The target is a DUF3892 domain-containing protein from Hymenobacter.

Target sequence: MAKKFRISGVWKDGNGGITHYAIHDVTDAEKRNIDLAKKTAKAEAIKLVETAGNTVTTIVWNYVNPGWYATEDVHVVGTGTDKYLRSDPDKRLTDNLGHLPNYALIF

Starting minibinder: SELKNKAKTIIRVAKQVQKMKNIWKKAEKLSLVLQAGGFESPEVKRLARKVEKAAEKKDKKEMKKIAKEVIKFFEELLNQ

None of these binders has been made or assayed, so every structure and binding effect is a prediction.

The first round mutates the binder's lysine 25 to phenylalanine and alanine 36 to proline. The lysine grazes target Tyr63, and the alanine rests on target Tyr103. Predicted affinity is essentially unchanged, so the starting sequence remains the working design. The phenylalanine settles against Tyr63 and the proline meets target Trp11 and Ala37, with no evident net benefit.

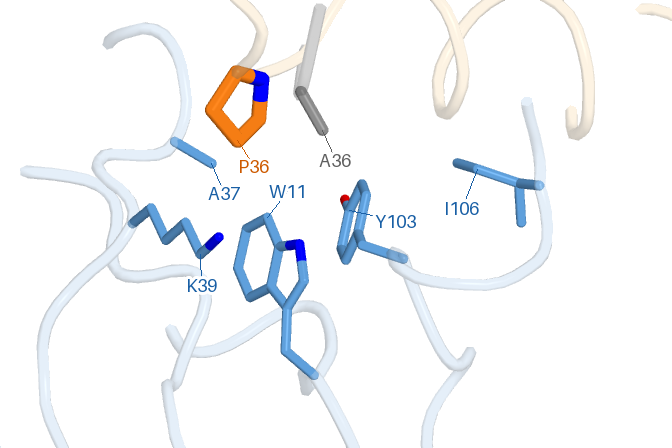
Alanine 36 to proline near target Trp11, Ala37 and Tyr103, with the old side chain gray, the new one orange and target residues blue. These views use one predicted model apiece and draw its polar contacts as dashes; a bond that most other predictions lack is treated as absent in the text.

Round two changes glutamate 28 to aspartate and lysine 58 to asparagine. The glutamate lies against target Trp61 and hydrogen-bonds to Tyr63, while the lysine touches target Pro66. Predicted affinity decreases sharply. The aspartate keeps the glutamate's partners, but the asparagine loses Pro66; either that loss or the shorter acid could be responsible.

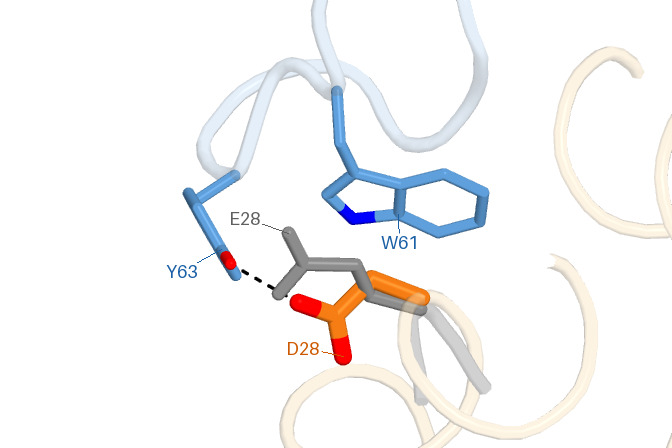
Glutamate 28 to aspartate, with target Trp61 and Tyr63.

Round three mutates glutamate 52 to proline, where the binder's third helix meets target Trp68. Predicted affinity increases, and the proline joins the working design. It keeps the Trp68 contact, and binder Gln35 now reaches that ring as binder Ser31 and Leu32 loosen their hold. A compact nonpolar ring probably suits the tryptophan better than a charged side chain.

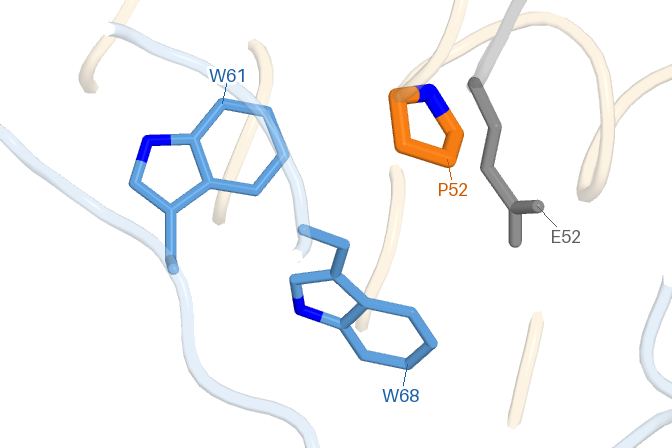
Glutamate 52 to proline, beside target Trp61 and Trp68.

Round four pairs glutamine 35 to arginine with glutamate 56 to leucine. The glutamine touches target His24 and Trp68 and shares a backbone hydrogen bond with Ala37; the glutamate forms a salt bridge with target Arg32 and touches Tyr69. The result is a large predicted loss. The new arginine retains the glutamine's contacts and adds target Ile34, but leucine can only lean on Arg32. The missing salt bridge is a plausible cause.

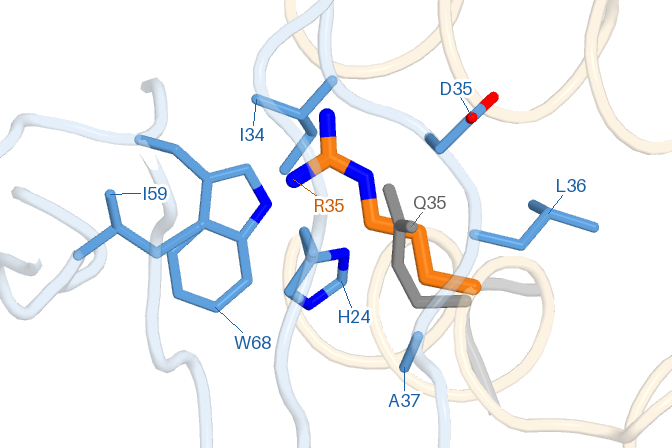
Glutamine 35 to arginine, among target His24, Ile34 and Trp68.

Round five combines lysine 6 to tryptophan, alanine 27 to tryptophan and phenylalanine 39 to valine. The original residues contact target Phe107, Trp61 and, faintly, Leu36, respectively. Predicted affinity is far lower, and the binder has no reliable placement. Tryptophan may overfill the alanine's space, though there are no contacts to confirm this.

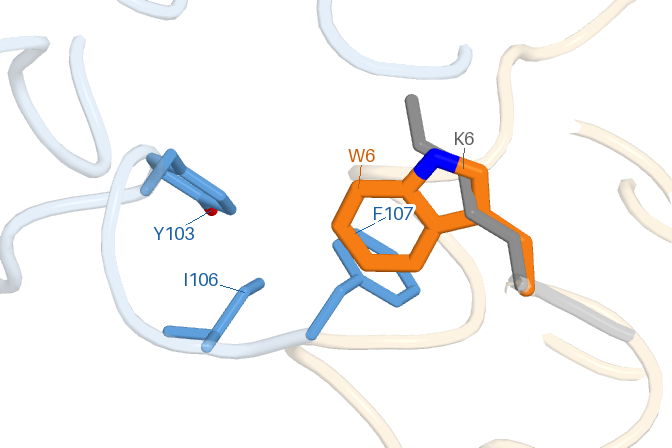
Lysine 6 to tryptophan, overlaid on the earlier pose near target Tyr103, Ile106 and Phe107.

In round six, the mutations are lysine 6 to histidine, alanine 55 to aspartate and lysine 58 to tyrosine. On the target, the first position touches Phe107, the second Trp61 and Pro66, and the third Pro66. Predicted affinity decreases steeply. No dependable complex emerges, perhaps because aspartate brings a charge against two nonpolar rings.

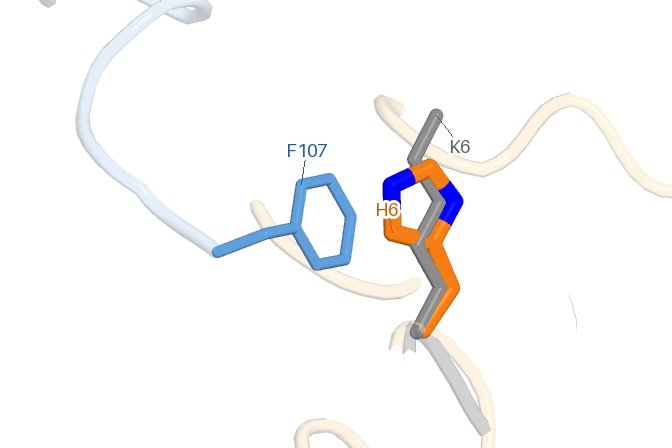
Lysine 6 to histidine, overlaid on the earlier pose beside target Phe107.

Round seven changes serine 31 to isoleucine, at a position just brushing target Trp61 and Trp68. This alone brings a large predicted loss. The binding arrangement becomes uncertain, suggesting that a branched side chain has too little room beside the tryptophans.

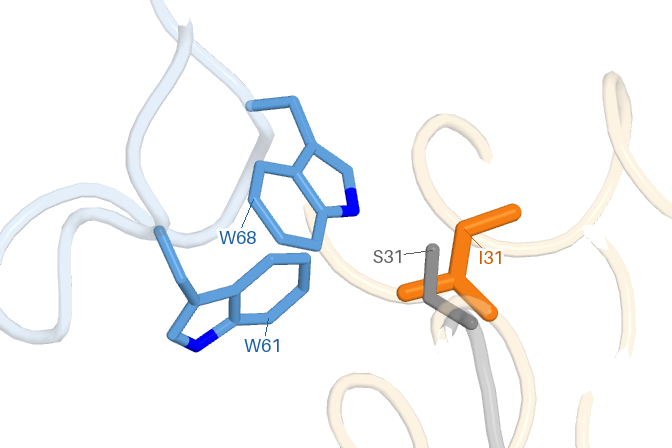
Serine 31 to isoleucine, with target Trp61 and Trp68.

Round eight takes threonine 9 to isoleucine, alanine 36 to valine and arginine 49 to asparagine. Their respective target partners are Phe107, Tyr103 and Asn33. Predicted affinity is higher, and all three are carried forward. Each keeps its partner, while the valine adds target Ile106 and Phe107 and the asparagine hydrogen-bonds to the backbone of target Ile34. Fuller nonpolar packing and the new bond may both contribute.

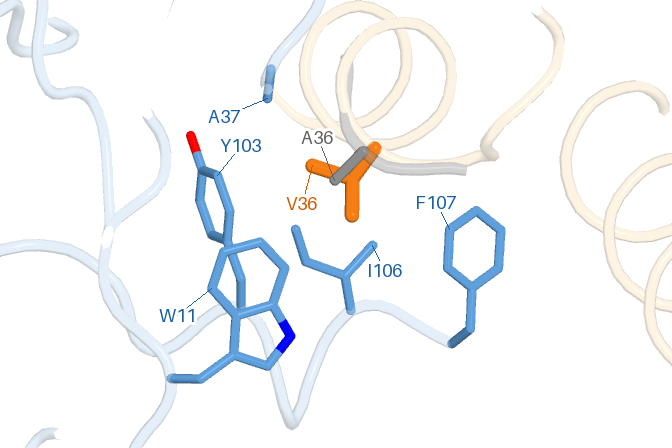
Alanine 36 to valine, near target Tyr103, Ile106 and Phe107.

Round nine changes glutamate 28 to leucine, lysine 45 to proline and alanine 55 to leucine. On the target, the glutamate touches Trp61 and hydrogen-bonds to Tyr63, the lysine pairs with Asp35 and touches Leu36, and the alanine sits against Trp61 and Pro66. Predicted affinity is much lower. Binder Leu28 gains target Trp68, but the hydrogen bond, the salt bridge and position 55's contact with Pro66 disappear. Extra nonpolar surface apparently cannot replace them, and proline may also disturb the helix.

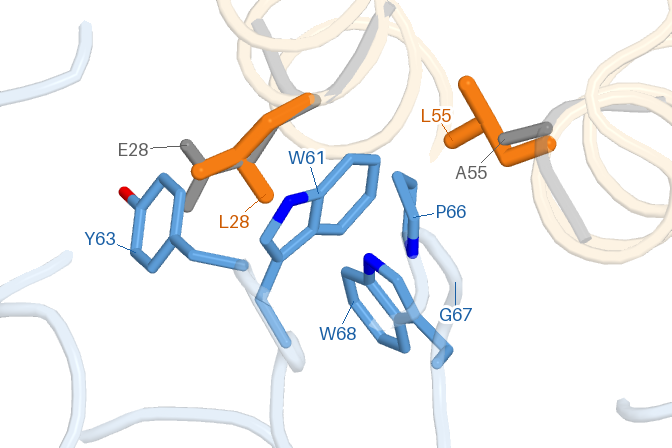
Glutamate 28 to leucine and alanine 55 to leucine, around target Trp61, Tyr63, Pro66 and Trp68.

Round ten mutates proline 52 to alanine, replacing a ring that now lies against target Trp61 and Trp68. A large predicted loss follows. Alanine only skims target Gly67 and Trp68. Since proline also outperforms glutamate, its particular shape seems to matter beyond the removal of charge.

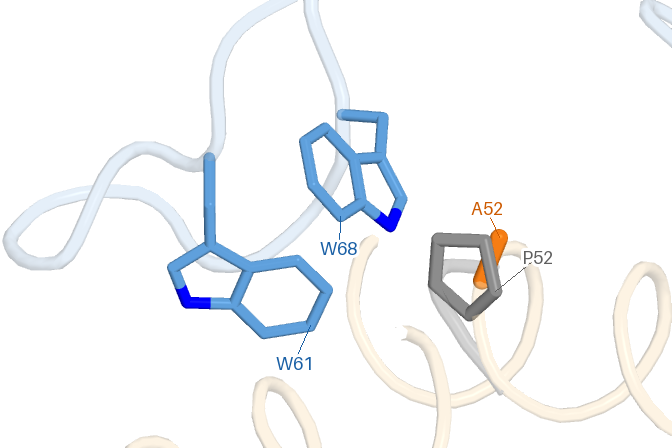
Proline 52 to alanine, beside target Trp61 and Trp68.

Round eleven brings alanine 27 to asparagine, glutamate 28 to aspartate and alanine 55 to arginine. All three originals touch target Trp61, with the glutamate also bonding to Tyr63 and the latter alanine meeting Pro66. Predicted affinity decreases greatly, and no trustworthy pose remains. Larger polar groups in place of the alanines may crowd Trp61.

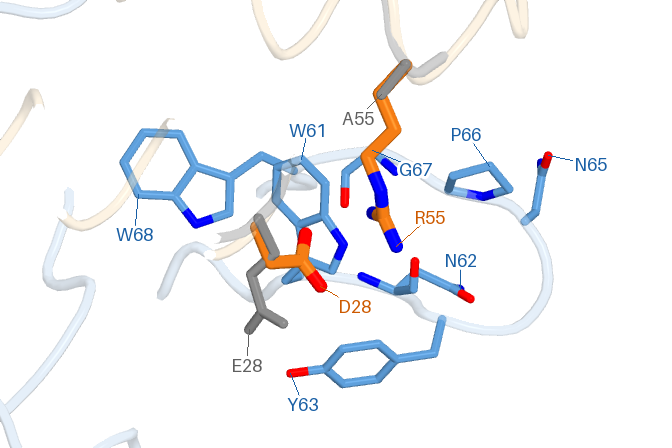
Glutamate 28 to aspartate and alanine 55 to arginine, overlaid on the earlier pose near target Trp61, Tyr63 and Pro66.

Round twelve changes lysine 53 to glutamate. The lysine hydrogen-bonds to target Asn33 and the backbone of target Lys31. Predicted affinity is lower. Glutamate finds no lasting partner, probably because it cannot donate hydrogen bonds as lysine does.

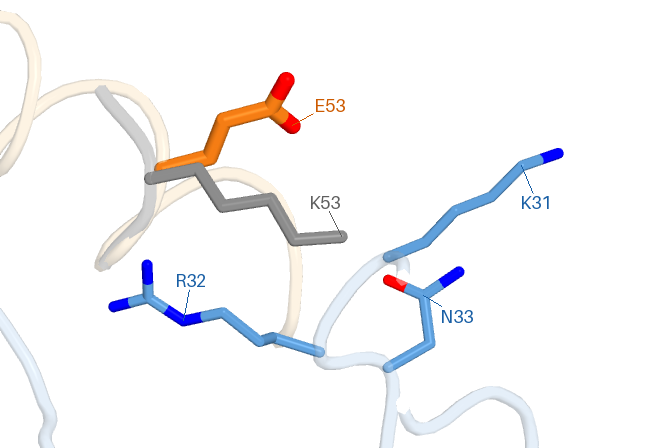
Lysine 53 to glutamate, with target Lys31, Arg32 and Asn33.

Round thirteen mutates glutamine 35 to phenylalanine and alanine 48 to valine. The glutamine by now hydrogen-bonds to target His24, besides its Trp68 and Ala37 contacts, and the alanine grazes target Leu36. There is a predicted gain, and both mutations enter the working design. Phenylalanine nestles among target Ser8, His24, Ile34 and Trp68 and preserves the backbone bond to Ala37. Valine still only grazes Leu36, so the aromatic ring is the likelier contributor, although neither is tested alone.

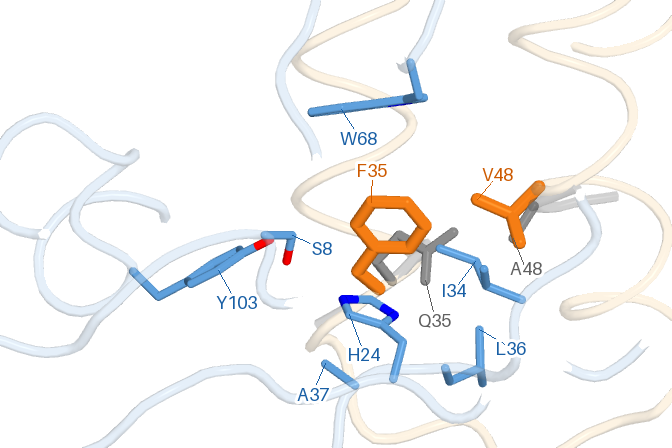
Glutamine 35 to phenylalanine and alanine 48 to valine, with target Ser8, His24, Ile34, Leu36 and Trp68.

Round fourteen changes leucine 32 to valine. The leucine spans target Trp68, Pro101, Tyr103 and Ile106. Predicted affinity decreases. Valine holds Trp68 and Tyr103 but appears too short to reach the others.

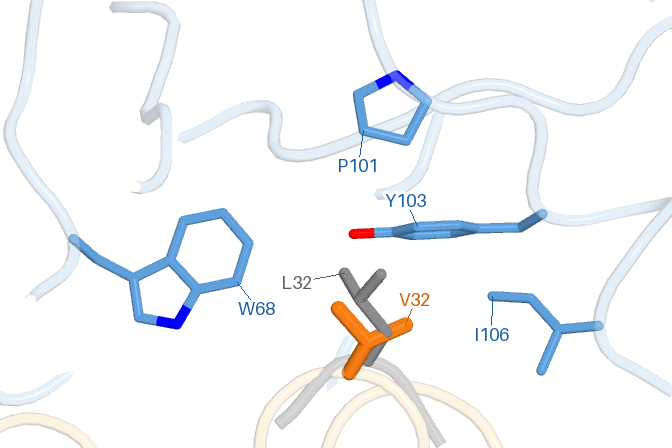
Leucine 32 to valine, among target Trp68, Pro101, Tyr103 and Ile106.

Round fifteen couples lysine 25 to glutamine with glutamate 56 to valine. The lysine lightly touches target Tyr63; the glutamate has its salt bridge to target Arg32 and a backbone hydrogen bond to Pro66. The predicted loss is large, and the binder cannot be placed with confidence. As in round four, removing the acid opposite Arg32 is a possible cause.

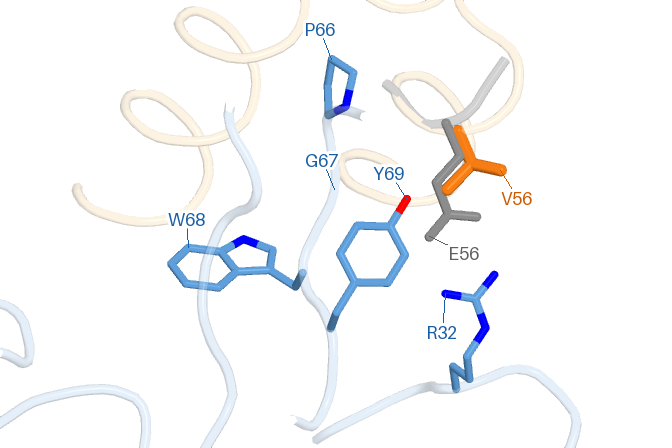
Glutamate 56 to valine, overlaid on the earlier pose near target Arg32, Pro66 and Tyr69.

Round sixteen takes phenylalanine 35 to serine, phenylalanine 39 to leucine and alanine 55 to valine. On the target, the first fills the site around His24, the second brushes Leu36, and the third meets Trp61 and Pro66. Predicted affinity is far lower. Leucine and valine keep their predecessors' contacts, whereas serine retains only the backbone bond to target Ala37. The vacated site probably explains much of the loss.

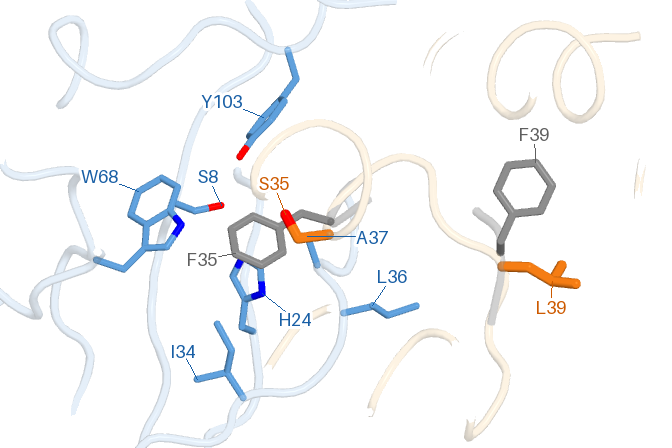
Phenylalanine 35 to serine and phenylalanine 39 to leucine, near target His24, Ile34, Leu36 and Trp68.

Round seventeen changes phenylalanine 35 to leucine, phenylalanine 39 to valine and asparagine 49 to serine. The phenylalanines start from the same contacts, and the asparagine touches target Asn33 and bonds to the Ile34 backbone. Predicted affinity decreases sharply. Leucine keeps most of the site but misses target Ser8, valine still skims Leu36, and serine has no stable contact. Shorter reach at binder positions 35 and 49 may be to blame.

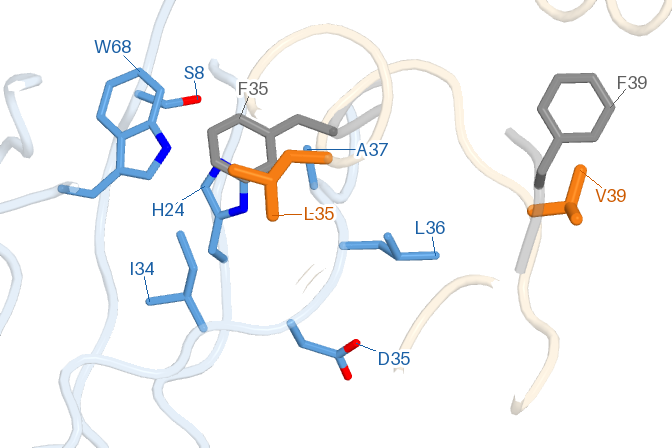
Phenylalanine 35 to leucine and phenylalanine 39 to valine, near target Ser8, His24, Leu36 and Trp68.

Round eighteen mutates leucine 32 to isoleucine, again facing target Trp68, Pro101, Tyr103 and Ile106. The outcome is a predicted loss. Like valine, isoleucine misses Pro101, which suggests that branching next to the backbone fits this spot less well.

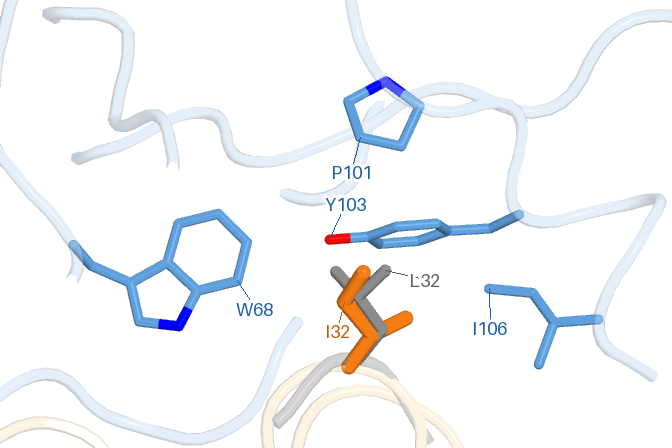
Leucine 32 to isoleucine, among target Trp68, Pro101, Tyr103 and Ile106.

Round nineteen combines lysine 29 to tyrosine, leucine 34 to aspartate and alanine 55 to serine. On the target, the lysine rests on Ile106, the leucine grazes Leu36, and the alanine touches Trp61 and Pro66. Predicted affinity is much lower. With no reliable complex, contacts cannot explain why, though making two nonpolar positions polar may play a part.

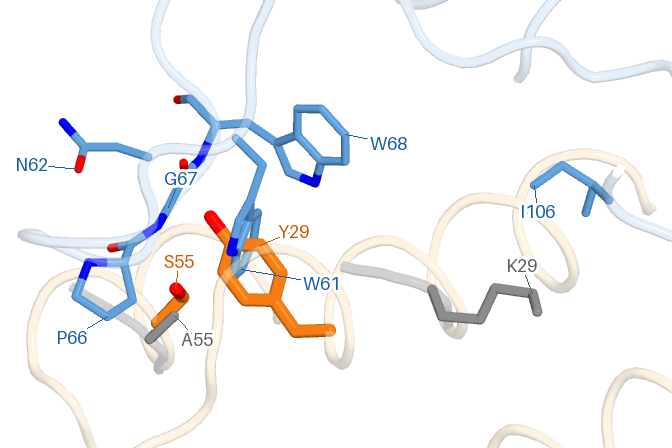
Alanine 55 to serine and lysine 29 to tyrosine, overlaid on the earlier pose near target Trp61, Pro66 and Ile106.

The best design overall is the working design from round thirteen, with a confidently modelled interface and far higher predicted affinity than the start. It carries threonine 9 to isoleucine, glutamine 35 to phenylalanine, alanine 36 to valine, alanine 48 to valine, arginine 49 to asparagine and glutamate 52 to proline.

Final sequence: SELKNKAKIIIRVAKQVQKMKNIWKKAEKLSLVLFVGGFESPEVKRLVNKVPKAAEKKDKKEMKKIAKEVIKFFEELLNQ

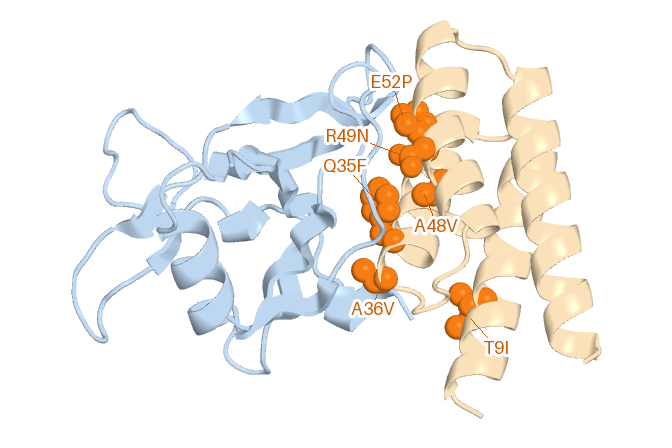
The final complex, with the target pale blue, the binder pale orange and side chains that differ from the start as orange spheres.

The predictions favor a binder that fits closely over this target's aromatic surface. Single mutations give the clearest support: binder Pro52 against target Trp68, binder Leu32 reaching target Pro101, a small binder Ser31 beside target Trp61 and Trp68, and binder Lys53 donating hydrogen bonds to target Lys31 and Asn33. Combined mutations also point to an aromatic binder Phe35 by target His24, a nonpolar binder Val36 on target Tyr103, and binder Asn49 bonding to the backbone of target Ile34.

They further favor keeping binder Glu28, Lys45 and Glu56 paired with target Tyr63, Asp35 and Arg32, respectively, and alanines at binder positions 27 and 55 against target Trp61, although none of these is varied alone. They disfavor bulk or polarity at those alanines, branching next to the backbone at binder positions 31 and 32, and trading salt bridges for nonpolar contact.